# Side-chain replacements in a nanobody directed at the exodeoxyribonuclease 7 small subunit

The nanobody covers a mostly helical surface of the exodeoxyribonuclease 7 small subunit from Chloroflexota. This surface presents a cluster of glutamates, exposed leucines, a histidine and a lysine, together with a loop near the N terminus.

Target sequence: MSDNSNPTPEQLENLTFEEVLALLNETVSNLDQGDLSLDHATKLYEQGMIFSEICLKRLNDAQLKISDIQEKHSKSTENNLANT

Starting nanobody: QVQLVESGGGSVQAGGSLRLSCAASGNILVILSMGWFRQGPGKEREGVASIDTLGGSTYYTDSVKGRFTISQDNAKNTIYLQMNSLKPEDTAMYFCAGKFLIRDPSGRPVIRSYWGRGTQVTVSS

Predicted complex (target, then binder):
């Protein structure tokens, strides 16, 4: 019943986006090989969903940060024009 | 770079037991899998047992099922192969191999496979 095969949440938290993406790509490659028991494939699928969700969240957070930077830059430009 | 170092090989009489160890060292971010392979005299290398850390699965080749047990100690980056009820046909060079997430010299994540130098197991009748 040991689950020593999975990266812990703490290990995942310390990895970069690119590192988690590498784990996701490897999981997909293993699933694609086609010689897996149902139990093994299910465990890999569950692990891949965890990696995918982490990647998506980090992409969404990056998009929000870009939007915030753009909004602040637009407000700064608008304020400068009004003071002219 | 990852280095794999096997130990625990030797000579034993048929029916005996040995325990192999393989320690992984280096800049390892994640261990994806580790396992044991063997090559007997005049034979091709074959997989013996492995642990797939991503899927939580172990594999054993049919000829060793019930006799060999693979295990791991993640705190030490080490796997073990407990070999019981040894037979002369188990005589081989045993290699440790693994697949790891590492950073290359540029700092980029890469997945690489590494092999140890092997340890000899000899089972006399």
């Amino acid at each position: 019943m040991s689950d020593n095969s999975n990266p812990t949440p703490e290990q995942l938290e310390n990895l970069t986006f690119e590192e988690v993406l590498a784990l996701l790509n490897e999981t997909v490659s293993n699933l694609d090989q086609g010689d897996l028991s149902l139990d093994h494939a299910t465990k890999l699928y569950e692990q891949g969903m965890i990696f995918s969700e982490i990647c998506l969240k980090r992409l969404n957070d990056a998009q929000l940060k870009i939007s915030d930077i753009q909004e602040k830059h637009s407000k700064s430009t608008e304020n400068n024009l009004a003071n002219t | 770079q990852v280095q794999l170092v096997e130990s625990g090989g030797g000579s034993v009489q048929a029916g005996g037991s040995l325990r192999l160890s393989c320690a992984a060292s280096g800049n390892i971010l994640v261990i994806l899998s580790m396992g044991w392979f063997r090559q007997g005299p005049g034979k091709e290398r074959e997989g013996v047992a492995s642990i797939d850390t991503l899927g939580g699965s172990t594999y054993y080749t049919d000829s060793v099922k019930g006799r060999f047990t693979i295990s791991q100690d993640n705190a030490k980056n080490t796997i073990y192969l407990q070999m019981n009820s040894l037979k002369p046909e188990d005589t081989a060079m045993y290699f440790c191999a693994g697949k790891f997430l590492i950073r290359d010299p540029s700092g980029r994540p890469v997945i690489r496979s590494y092999w140890g130098r092997g340890t000899q197991v000899t089972v006399s009748s």

All structures and outcomes here come from prediction, and none from experiment. Residues are numbered sequentially along each chain, without an antibody numbering scheme. Every replacement is in the nanobody, and each mutant is compared with the parent, the best design up to that point.

## Contacts around the target's glutamates

K99S shortens a CDR3 lysine that forms a salt bridge with target E26. The mutant is expected to be a much weaker binder, and the parent is kept. No reliable bound arrangement emerges, plausibly because serine has neither the charge nor the reach to pair with the glutamate.

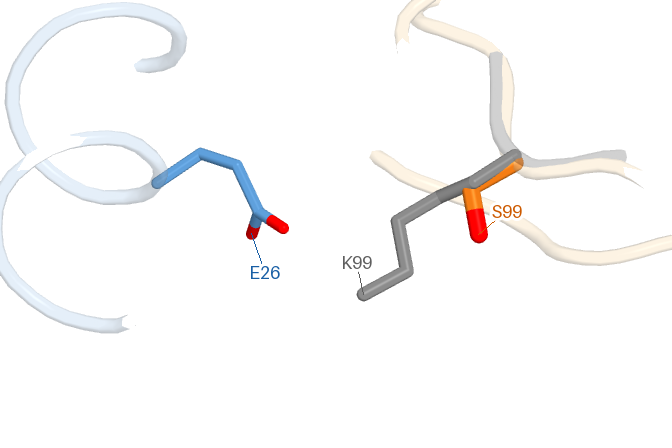
K99S is overlaid on the parent's pose beside target E26, with the old side chain in gray, the new one in orange and the target in blue. These views use one predicted model apiece and draw its polar contacts as dashes; only those that persist from model to model count as bonds in the text.

L32S/G55A/K99R alters all three CDRs. In the parent, L32 lies against target E26, G55 only grazes target H40, K43 and L44, and K99 pairs with E26. A stronger binder is expected, and this mutant becomes the parent. S32 adds a hydrogen bond to E26 while staying against it, A55 rests on K43 and L44, and R99 preserves the salt bridge. Nanobody I111 also gains contact with target L23. A hydroxyl probably suits the carboxylate better than leucine does, and the alanine methyl may fill a small gap, but the individual contributions cannot be separated.

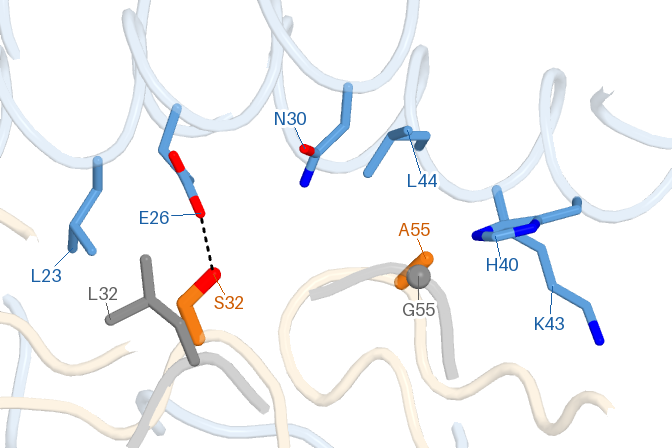
G55A and L32S are shown with target L23, E26, N30, H40, K43 and L44.

L29M/V30F/P109L changes L29, which touches target E19, V30, which meets target P7 and L23, and P109, which lies over target E18 and E19. The result is expected to be a far weaker binder and is set aside. Its contacts cannot be assigned with confidence. Phenylalanine may crowd the CDR1 contact, or losing proline may loosen CDR3.

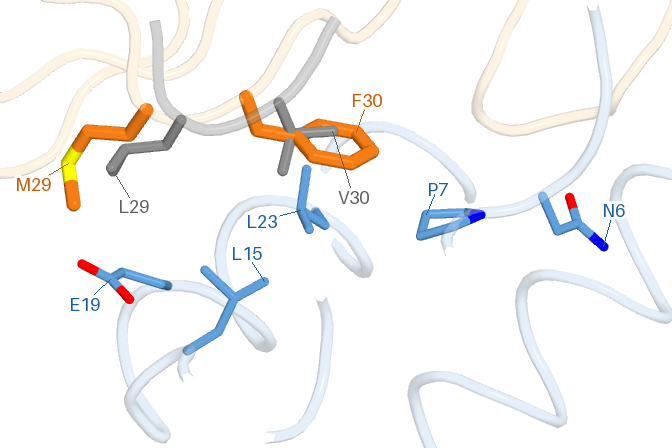
V30F and L29M are shown with target N6, P7, L15, E19 and L23.

## Nonpolar side chains of CDR2 and CDR3

L54S replaces a CDR2 leucine seated against target L23 and F51. This mutant is expected to be a much weaker binder, so leucine stays. The nanobody has no well-defined placement, which suggests that a small hydroxyl group is a poor partner for these two hydrophobic side chains.

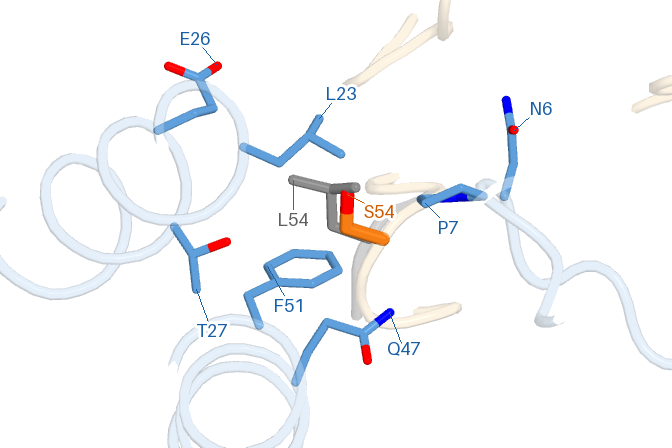
L54S is shown with target N6, P7, L23, E26, T27, Q47 and F51.

P109H exchanges only the CDR3 proline that covers target E18 and E19. The expectation is a far weaker binder, and the parent stands. No dependable complex is obtained. Both mutants lacking this proline fare badly, consistent with its compact ring and restricted backbone shaping the loop against the helix.

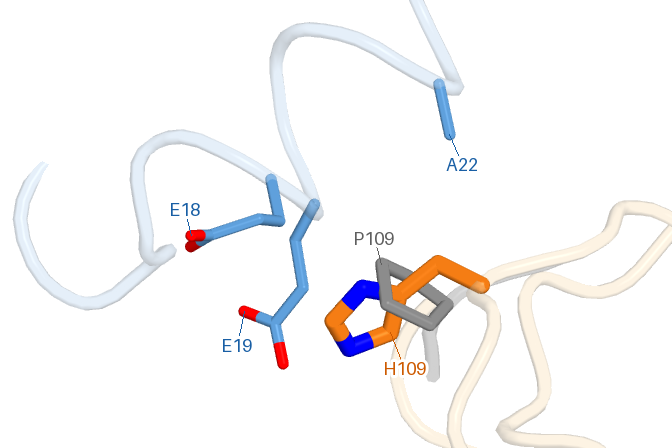
P109H is shown with target E18, E19 and A22.

## Polar contacts with target N6, E19, E26 and H40

T53N/R99E replaces the threonine touching target N6 and reverses the charge of the residue paired with target E26. The mutant is expected to be a much weaker binder and is dropped. Its position on the target is uncertain. Repulsion between E99 and the target glutamate would agree with the K99S result, although T53N may also contribute.

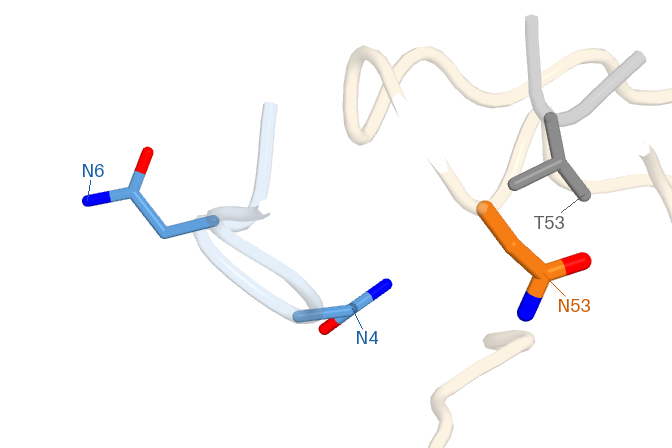
T53N is shown with target N4 and N6.

D52L removes a CDR2 carboxylate that lies against target H40 and forms a hydrogen bond with it. A far weaker binder is expected, and aspartate is retained. The prediction yields no trustworthy contacts. Leucine resembles aspartate in its branching but cannot accept a hydrogen bond, so shape alone appears insufficient here.

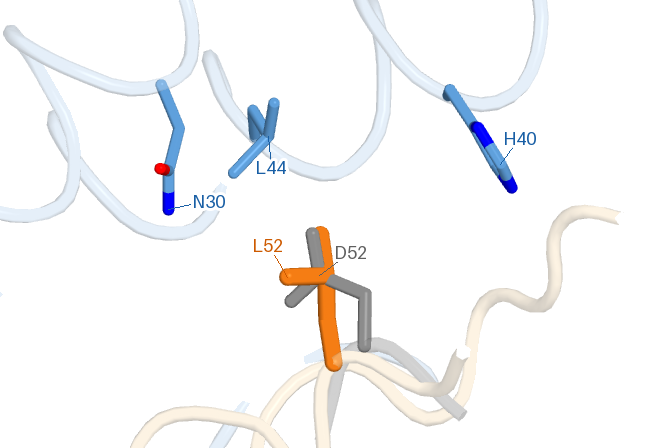
D52L is shown with target N30, H40 and L44.

In S32D/T53I, the replaced serine is hydrogen-bonded to target E26, and the replaced threonine touches target N6. This pair is expected to give a much weaker binder and is not carried forward. The bound geometry is unresolved. Aspartate would put a negative charge beside E26, a likely penalty, while the effect of isoleucine cannot be isolated.

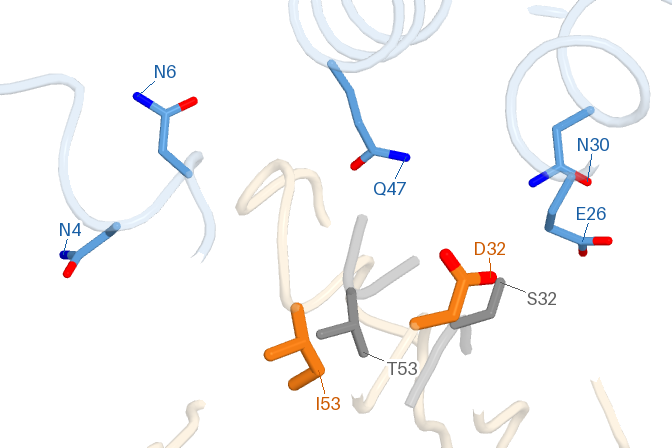
S32D and T53I are shown with target N4, N6, E26, N30 and Q47.

D52Y/T53D changes adjacent residues, the hydrogen-bond partner of target H40 and the neighbor of target N6. The mutant is expected to be a weaker binder, though by less than D52L, and the parent is kept. Y52 still lies against H40 but makes no hydrogen bond, and D53 stays in contact with N6. Nanobody S57 switches from packing against H40 to hydrogen bonding with it. That bond and the aromatic contact may partly compensate for the loss of D52.

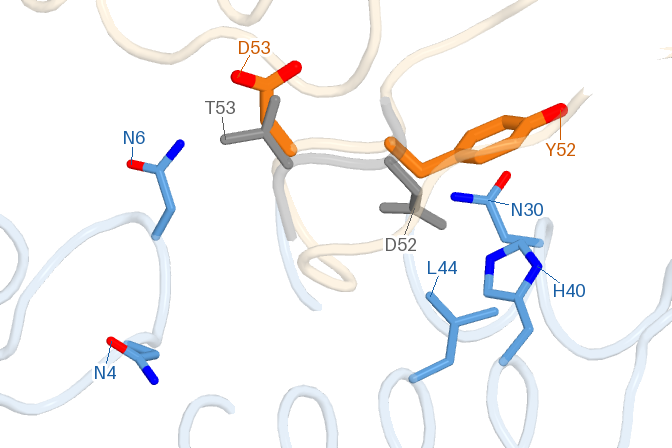
D52Y and T53D are shown with target N4, N6, N30, H40 and L44.

S32N/D52R replaces the side chains that form hydrogen bonds with target E26 and H40, respectively. It is expected to be a far weaker binder and is discarded. No convincing docked arrangement is found. Arginine is a long, positive hydrogen-bond donor and probably cannot stand in for a short acceptor, while asparagine may fit less well than serine beside E26.

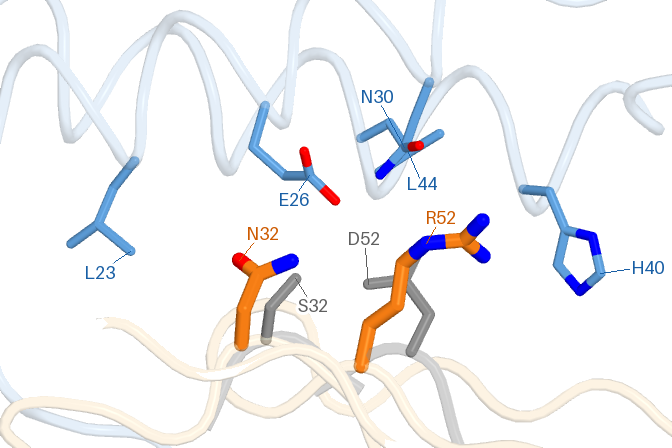
D52R and S32N are shown with target L23, E26, N30, H40 and L44.

D52G deletes the side chain bonded to target H40. Here too a much weaker binder is expected, leaving the parent unchanged. The complex cannot be modelled reliably. Because glycine adds no bulk, crowding cannot explain every loss at this position, and the missing aspartate–histidine interaction is the likelier common cause.

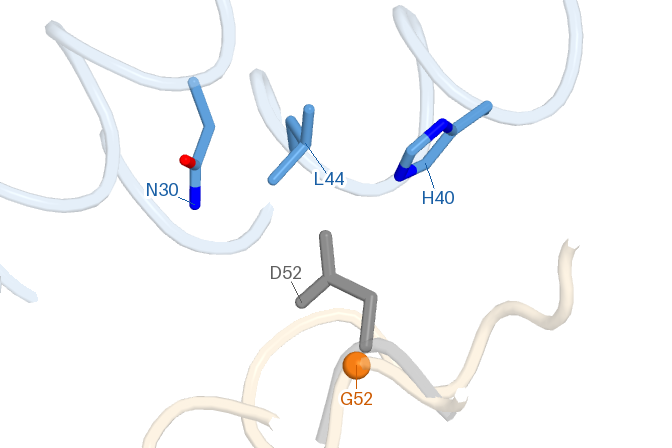
D52G is shown with target N30, H40 and L44.

R103P replaces the CDR3 arginine that forms a salt bridge with target E19. The mutant is expected to be a far weaker binder, so arginine remains. No clear binding mode emerges. Proline removes the positive charge and constrains the backbone, and either could account for the loss.

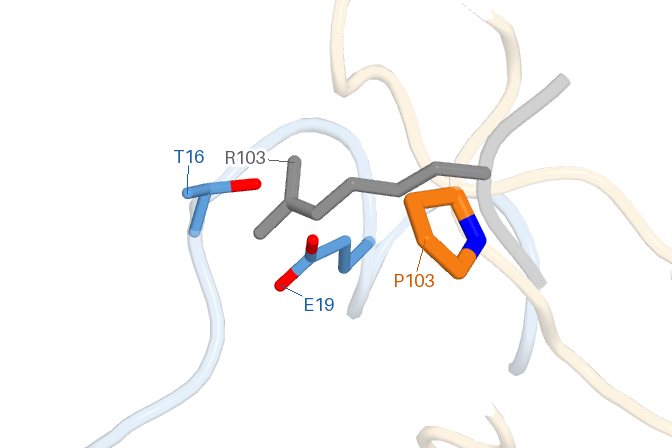
R103P is overlaid on the parent's pose beside target T16 and E19.

## Packing around target L23 and H40

L54M/S57T/L101V affects L54, against target L23 and F51, S57, against target H40, and L101, against target E19 and L23. Conservative as these replacements are, a much weaker binder is expected, and none is kept. The new contacts are uncertain. One or both leucine sites may need a particular length and shape as well as hydrophobicity, although an effect of S57T is not excluded.

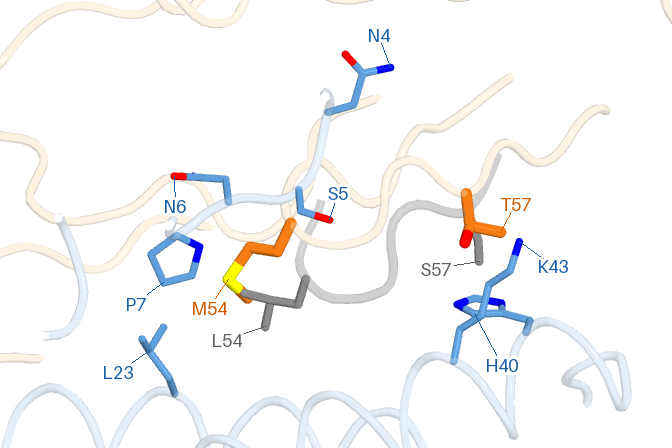
L54M and S57T are overlaid on the parent's pose with target N4, S5, N6, P7, L23, H40 and K43.

V30F/L54N/L101H changes residues that all touch target L23, with V30 also meeting target P7, L54 target F51 and L101 target E19. The combination is expected to be a far weaker binder and is set aside. The nanobody cannot be placed with confidence. Added bulk at position 30 and polarity at 54 and 101 could each disturb the nonpolar packing around L23.

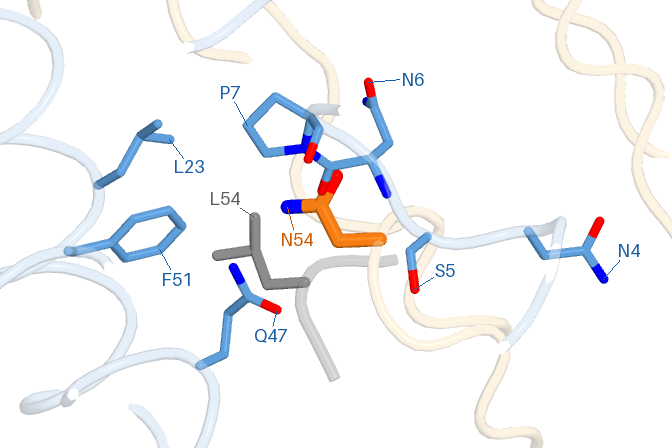
L54N is overlaid on the parent's pose with target N4, S5, N6, P7, L23, Q47 and F51.

S57V replaces the CDR2 serine that rests against target H40. This mutant is expected to be a stronger binder and becomes the parent. V57 keeps the H40 contact and also reaches target K43. The gain belongs to this replacement alone, probably because a branched nonpolar side chain can cover both the histidine ring and the aliphatic part of the lysine.

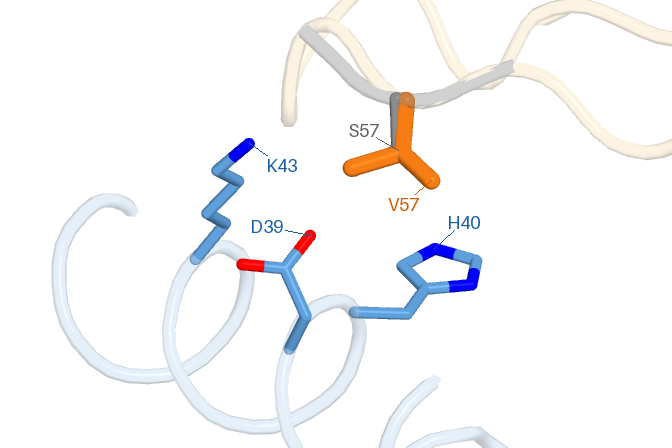
S57V is shown with target D39, H40 and K43.

T53F/V57I changes T53, which in the new parent forms a hydrogen bond with target N6, and V57, which contacts target H40 and K43. A stronger binder is expected, and both replacements are kept. F53 lies against N6 without the hydrogen bond, while I57 has the same partners as valine. These contacts do not by themselves explain the gain, though either larger side chain may bury more surface.

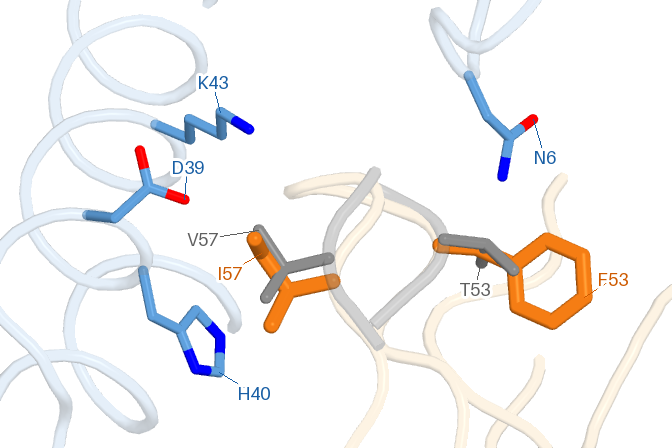
V57I and T53F are shown with target N6, D39, H40 and K43.

## The interface as a whole

The best design carries L32S/T53F/G55A/S57I/K99R and is expected to be a much stronger binder than the starting nanobody. Its interface is predicted with moderate confidence.

Final nanobody: QVQLVESGGGSVQAGGSLRLSCAASGNILVISSMGWFRQGPGKEREGVASIDFLAGITYYTDSVKGRFTISQDNAKNTIYLQMNSLKPEDTAMYFCAGRFLIRDPSGRPVIRSYWGRGTQVTVSS

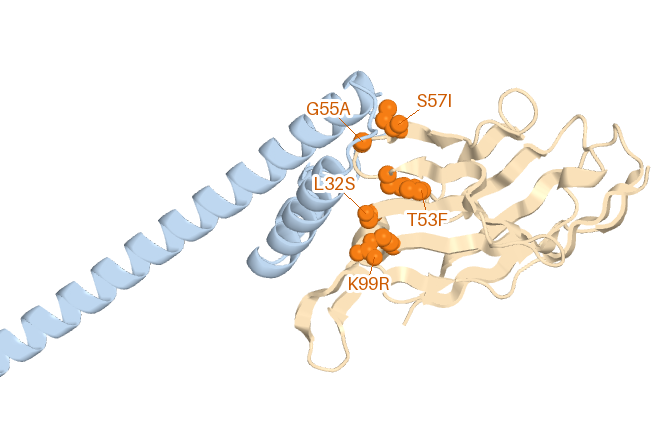
The final complex is shown with the target in pale blue, the nanobody in pale orange and the side chains that differ from the start as orange spheres.

The predictions favor positive charges and hydrogen-bond donors opposite the target's glutamates: nanobody R99 and S32 at target E26, and R103 at target E19. Around target H40, K43 and L44, they favor a hydrogen-bonding aspartate at nanobody position 52 and a branched nonpolar residue at 57. A55 and F53, like S32 and R99, are supported only as parts of combined replacements.

They also favor retaining nanobody V30 and L101 against target L23, and P109 over target E18 and E19. Nanobody L54 is not among the final model's contacts, but every mutant that replaces it is predicted to bind far more weakly. The changes to avoid, according to these models, are loss of positive charge at nanobody position 99, proline at 103, acidic side chains facing target E26, replacement of D52 or P109, and polar or bulkier groups in the nonpolar patch covering target L23.